The target is a NifU N-terminal domain-containing protein from the Microgenomates group, a member of a family associated with iron-sulfur cluster assembly.

Its sequence, which may represent a single domain, is: MSDDLYREEILEHYKHPHNFGELSKATVTVREANASCGDLIELQLLVRSGTIVKAKFKGVGCALSLATASILTDDIQGKTVGEALRFDEQQVIALLGTEVSPMRRKCVLLPLRALDKALEKISK

The binder is a 75-residue helical miniprotein that starts as: SEEDRKLEALRKAYLRAKSRARRRLKERGFSYREIARALAALKGLWERGLRALDRGDDRLFDEIVEFFREVVRVL

Folding the sequences together gives this model.
């Protein structure tokens, strides 16, 4: 009863990350790092006609960063670049379904920073 | 183009089905694992829909889009 469904989801995404790996053909590849947590993420997107049709990531770091990347890469598939650009910190935290301390926010937002960087490159 | 229009229809149907299934199955008390299995099946059909579009398999493509729409109707 005290266990949160979102906490279980976070643990499963950490243990069994969705979309972990690489794309042989990618529209964009980006890397982002968070020195405070020692986290590193590489994000690859494949975009067709403005729609994100595939997303893959690799990385090393804390469970929260990796689980967030797994959840985010599931969520953005099928969205347009414009729709994905509208993701903000509140929406990422909502996907996790739990409170995040100020000290851990950088870890949670690393995949979002990677996404924003990737989308910026596509938009230029 | 016609391909762009089909992709738009597929992605909208998929996103609506995914969102509806996640919300309604949670409301009905399904476990995380049961919900995850349902969402994985929808993602698999999304991927099949993309391949059907690439191959010009219009019959399969239309069936997948209609399946997503039916999910929204029944849940």
């Amino acid at each position: 009863m005290s266990d949160d469904l979102y906490r279980e989801e976070i643990l499963e995404h950490y243990k069994h990350p969705h979309n972990f790996g690489e794309l042989s053909k990618a529209t964009v590849t980006v890397r982002e790092a968070n020195a405070s947590c020692g986290d590193l993420i590489e994000l690859q997107l494949l975009v067709r006609s403005g729609t994100i049709v595939k997303a893959k990531f690799k990385g090393v770091g804390c469970a929260l960063s990796l689980a967030t990347a797994s959840i985010l890469t599931d969520d953005i598939q099928g969205k347009t670049v414009g729709e994905a650009l509208r993701f903000d910190e509140q929406q990422v935290i909502a996907l996790l379904g739990t409170e995040v301390s100020p000290m851990r926010r950088k870890c949670v937002l690393l995949p979002l920073r990677a996404l924003d960087k990737a989308l910026e490159k596509i938009s230029k | 183009s016609e391909e762009d229009r089909k992709l738009e229809a597929l992605r909208k149907a998929y996103l609506r089905a995914k969102s509806r299934a996640r919300r309604r199955l949670k409301e009905r008390g399904f476990s995380y694992r049961e919900i995850a299995r349902a969402l994985a099946a929808l993602k698999g059909l999304w991927e099949r829909g993309l391949r059907a579009l690439d191959r010009g398999d219009d019959r399969l493509f239309d069936e997948i889009v209609e399946f997503f729409r039916e999910v929204v109707r029944v849940l």

The site spans an acidic helical stretch of the target (E8, E9, E12), strand residues R48, T51 and V53, and the segment from D74 to E83, with G78 in its loop. All structures and binding effects described here come from computation, not experiment. Each step alters the baseline, the best design so far, and every swap is in the binder.

The first step combines K18N and W46T. K18 hydrogen-bonds to the backbone of target D74, and W46 rests against target V53 and G78. Once both swaps are in the sequence, predicted affinity is lower. The variant cannot be placed reliably, but the shorter side chains plausibly fall short of their partners.

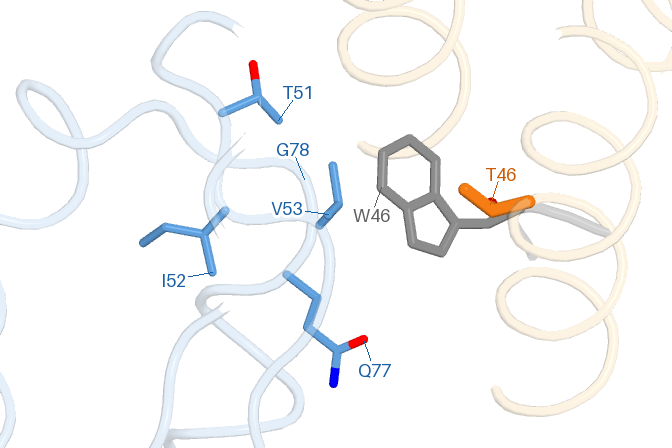
W46T overlaid on the earlier pose near target V53 and G78, with the old side chain gray, the new one orange and target residues blue. Only one of the repeated predictions is pictured each time, with dashes for its possible hydrogen bonds; some don't hold up in repeat predictions, and the text doesn't count them.

The second step makes Y32G, W46F and D54E. Y32 lies along target E8, E9 and E12, W46 covers target V53 and G78, and D54 forms a salt bridge with target R48. The complex is expected to form less readily, and its geometry is uncertain. Removing one aromatic ring and shrinking another may cost buried surface, and glycine also tends to destabilize helices.

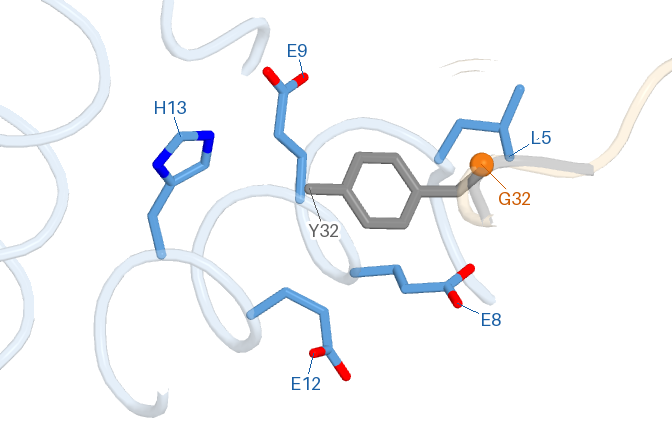
Y32G overlaid on the earlier pose beside target E8, E9 and E12.

The third step pairs L50D with D54W, replacing a leucine against target V53 and the aspartate that pairs with target R48. Modelled binding deteriorates. No dependable pose emerges, though a carboxylate would suit valine poorly and tryptophan cannot form the salt bridge.

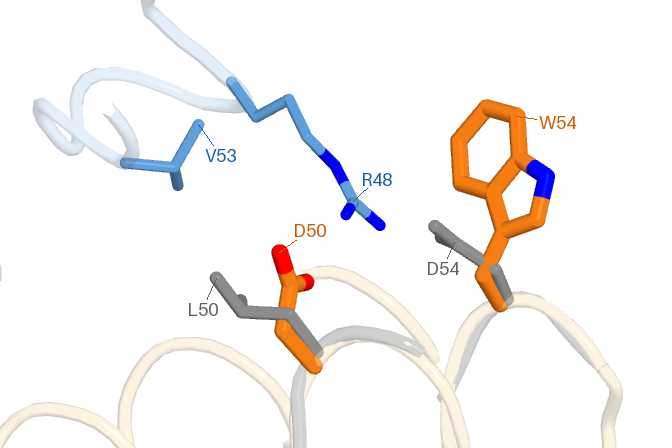
L50D and D54W overlaid on the earlier pose with target R48 and V53.

The fourth step introduces L15A and R33S. L15 sits against target G78 and K79, while R33 makes a salt bridge with target E12. After these swaps, computed affinity is lower. The binder's placement is unresolved, and either lost nonpolar bulk or the lost charge pair could be responsible.

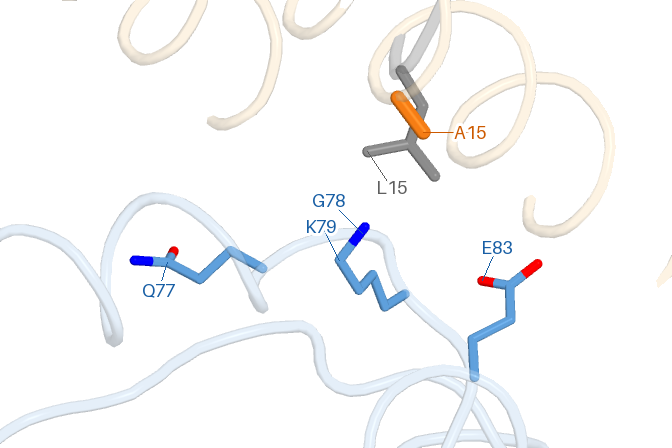
L15A near target G78 and K79.

The fifth step is K26L alone, replacing a lysine that touches target L5 and hydrogen-bonds to target Y6. Compared with the baseline, it produces tighter predicted binding and is carried forward. Yet L26 only grazes L5, the bond to Y6 is gone, and binder K18 loses its bond to the target D74 backbone. These contacts do not explain the gain.

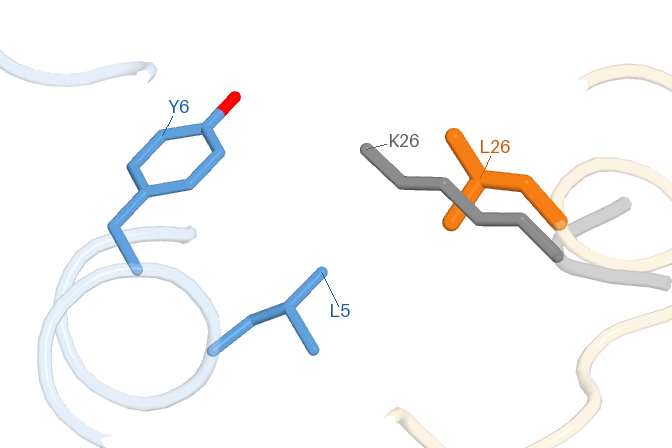
K26L beside target L5 and Y6.

The sixth step makes L15M, D54E and R55E. L15 meets target G78 and K79, D54 pairs with target R48, and R55 has no lasting partner on the target. With these in place, affinity is expected to be lower. E54 keeps the salt bridge and E55 remains uninvolved, but M15 contacts only G78. Branched leucine may fit this loop better than either methionine or alanine.

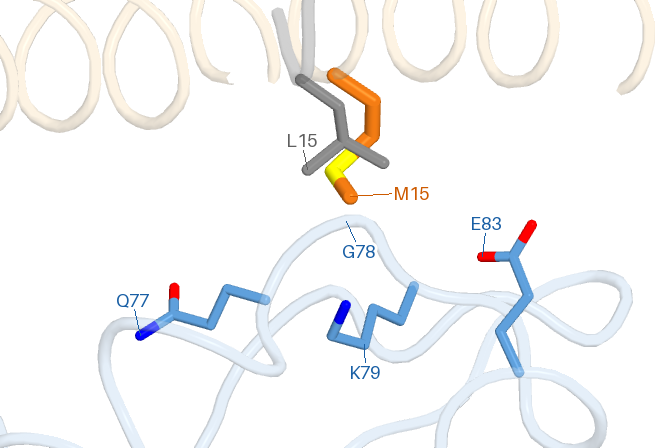
L15M near target G78 and K79.

The seventh step combines K18R and L60T. K18 now merely brushes target D74, D75 and Q77, and L60, in the third helix, makes no persistent target contact. The complex is predicted to form more readily, and both swaps join the baseline. T60 stays out of the interface, whereas R18 hydrogen-bonds to the backbones of D74 and D75, lies against D75 and forms a salt bridge with it. Arginine's reach and multiple hydrogen-bond donors probably outweigh the nearby positive charge of target K79, although K18R is not tested alone.

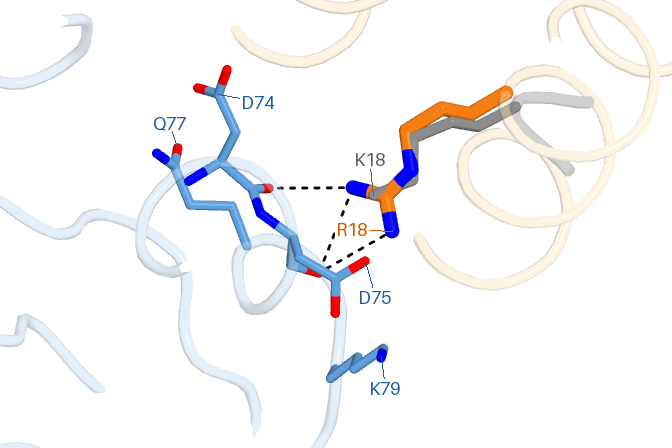
K18R with target D74, D75, Q77 and K79.

The eighth step makes K12I in the first helix and D62N and V74N in the third, none at a position that consistently touches the target. Modelled binding improves, and all three are retained. The new residues make no stable contact either, so the interface offers no explanation.

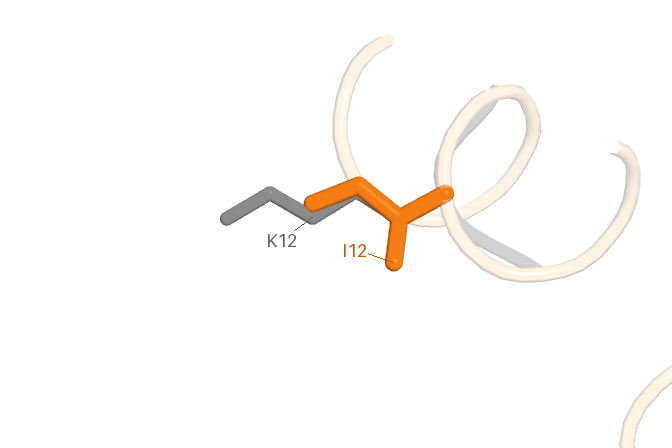
K12I, with no target residue close enough to draw.

The ninth step pairs L7Y with E47Y. L7 nestles against target R48 and T51, while E47 has no regular target partner. Afterwards, predicted affinity is much lower, and the variant has no trustworthy pose. Tyrosine may be too bulky for the space leucine occupies against the strand, though E47Y could contribute.

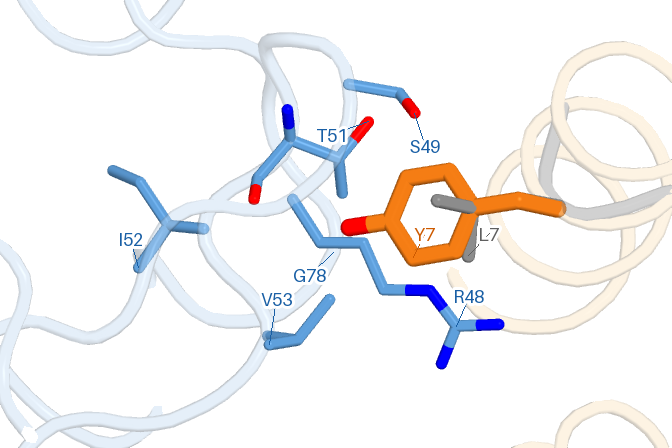
L7Y overlaid on the earlier pose near target R48, T51 and V53.

The tenth step is S19D, at a first-helix position without sustained target contact. This swap produces looser computed binding. D19 does not engage the target either, but binder R22 loses its salt bridge with target E9. One helical turn away, the aspartate may compete for that arginine, or it may simply be unwelcome near an acidic surface.

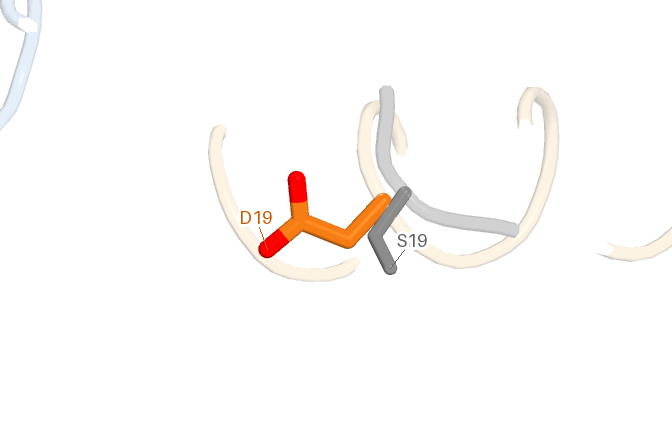
S19D, with no target residue within drawing range.

The eleventh step makes F30Y in a loop, R48A in the binder's second helix and E70A in its third. None of the old residues holds a contact with the target. Once they are replaced, predicted affinity is higher, and this variant becomes the baseline. The replacements also stay out of the interface; alanine's preference for helices may help, but the cause is unresolved.

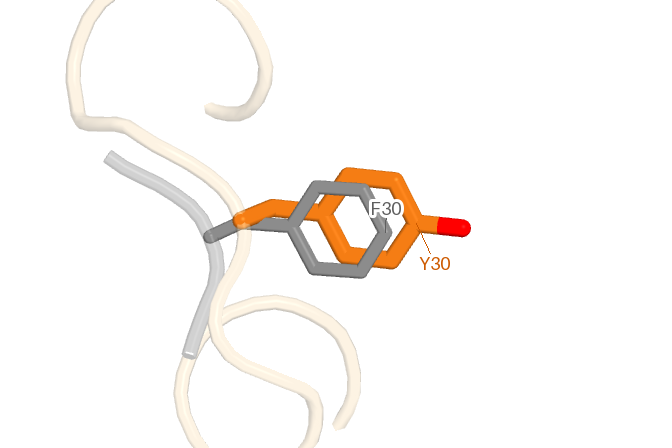
F30Y, with no target residue near enough to show.

The twelfth step combines L7Y, L50K and D54N. L7 now touches target R48, T51 and V53, L50 also meets V53, and D54 pairs with R48. The complex is expected to form far less readily, and its arrangement cannot be established. Tyrosine may again crowd the strand, while lysine brings charge to a nonpolar contact and asparagine gives up the salt bridge.

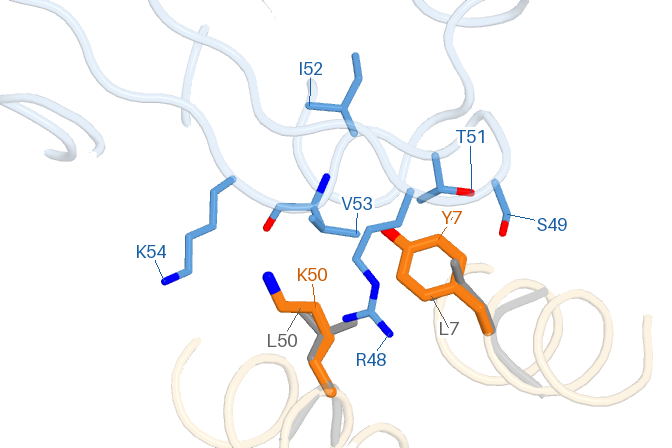
L7Y and L50K overlaid on the earlier pose near target R48, T51 and V53.

The thirteenth step makes R11Q and Y32H. R11 stretches across target T51, G78 and T80, hydrogen-bonds to the G78 backbone and forms a salt bridge with target E83. Y32 lies against target L5, E8, E9 and E12. Modelled binding deteriorates sharply, leaving no credible pose. Glutamine lacks arginine's length and charge, and histidine offers less surface than tyrosine, so both may contribute.

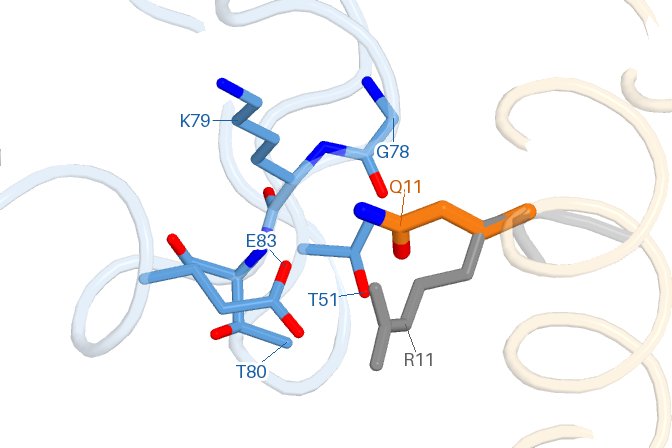
R11Q overlaid on the earlier pose near target T51, G78, T80 and E83.

The fourteenth step pairs R18H with Y32H, replacing the arginine bonded to target D74 and D75 and the tyrosine spanning target L5 to E12. After these swaps, computed affinity is much lower. H18 makes no lasting contact, and H32 keeps L5, E8 and E9 but loses E12. Histidine appears too short at both positions, and is usually uncharged.

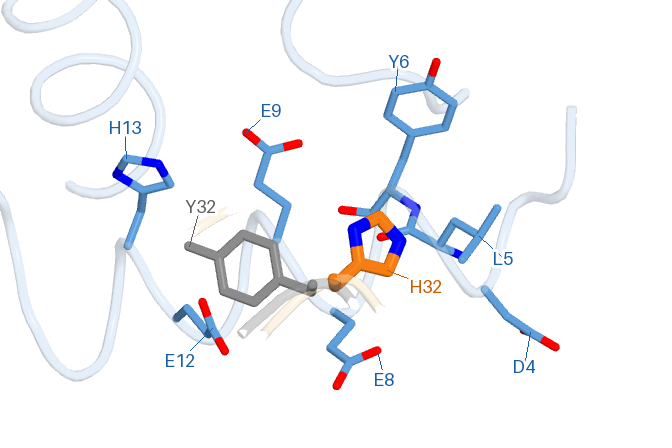
Y32H beside target L5, E8, E9 and E12.

The fifteenth step makes R18T and L26F. R18 engages target D74 and D75, and L26 by now rests against target M1 and L5. The pair produces looser predicted binding. T18 has no steady hold on the target, and F26 retains only L5. Threonine, like histidine and presumably asparagine, seems unable to reach the acidic patch, though L26F may share the cost.

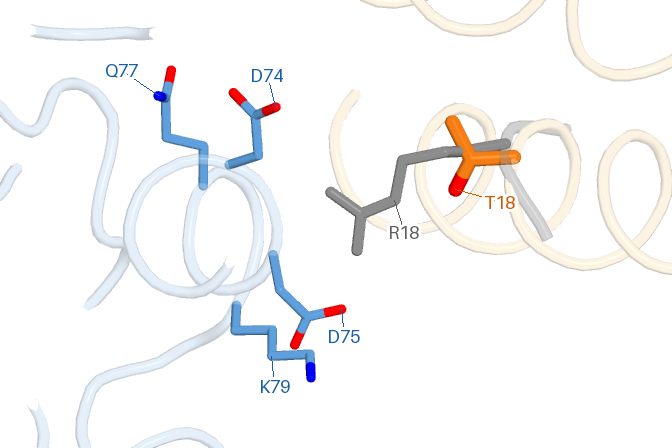
R18T near target D74 and D75.

The sixteenth step combines R55E in the second helix with E63A in the third, neither position being in regular contact with the target. With both present, affinity is predicted to be higher, and they are kept. Neither new residue gains a contact, so the reason is unclear. R55E also appears in the weaker variant of step six, showing how a combined result can conceal an individual swap's effect.

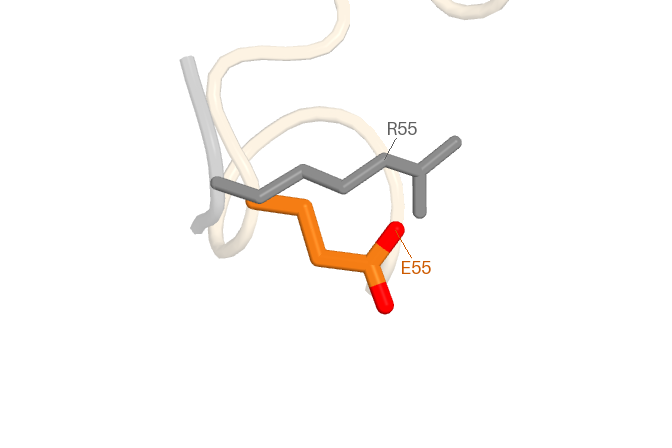
R55E, with no target residue close enough to appear.

This variant is the best overall, carrying K12I, K18R, K26L, F30Y, R48A, R55E, L60T, D62N, E63A, E70A and V74N. It is predicted to bind far better than the starting design, with a confidently modelled interface.

Its sequence is: SEEDRKLEALRIAYLRARSRARRRLLERGYSYREIARALAALKGLWEAGLRALDEGDDRTFNAIVEFFRAVVRNL

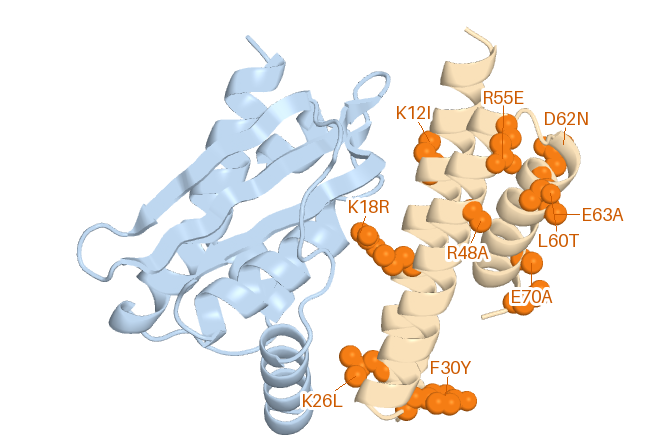
The final complex, with the target pale blue, the binder pale orange and side chains that differ from the start as orange spheres.

Against this target, the predictions favor an interface carried by the binder's first two helices. Its nonpolar part uses leucines at 7 and 50 against the target strand around V53, tryptophan at 46 over target V53 and G78, and leucine at 15 on target G78 and K79. Tyrosine at 32 covers the target helix from L5 to E12. Long, positive side chains serve the acidic patches, with arginine at 11 reaching target E83 and the G78 backbone, and arginine at 18 reaching target D74 and D75. An acid at 54 answers target R48. Binder K43, meeting target N19 and D74, and binder D4, bonded to target S49, persist but are never varied.

The predictions disfavor shorter residues at 11, 18, 32 and 46, tyrosine at 7, alanine or methionine at 15, charge at 50, loss of the acid at 54, and aspartate at 19. Only the last is tested in isolation, so the others remain inferences from combined swaps. Leucine is preferred to lysine at 26, and several further predicted gains arise outside the interface, suggesting that the helices supporting these contacts also deserve attention.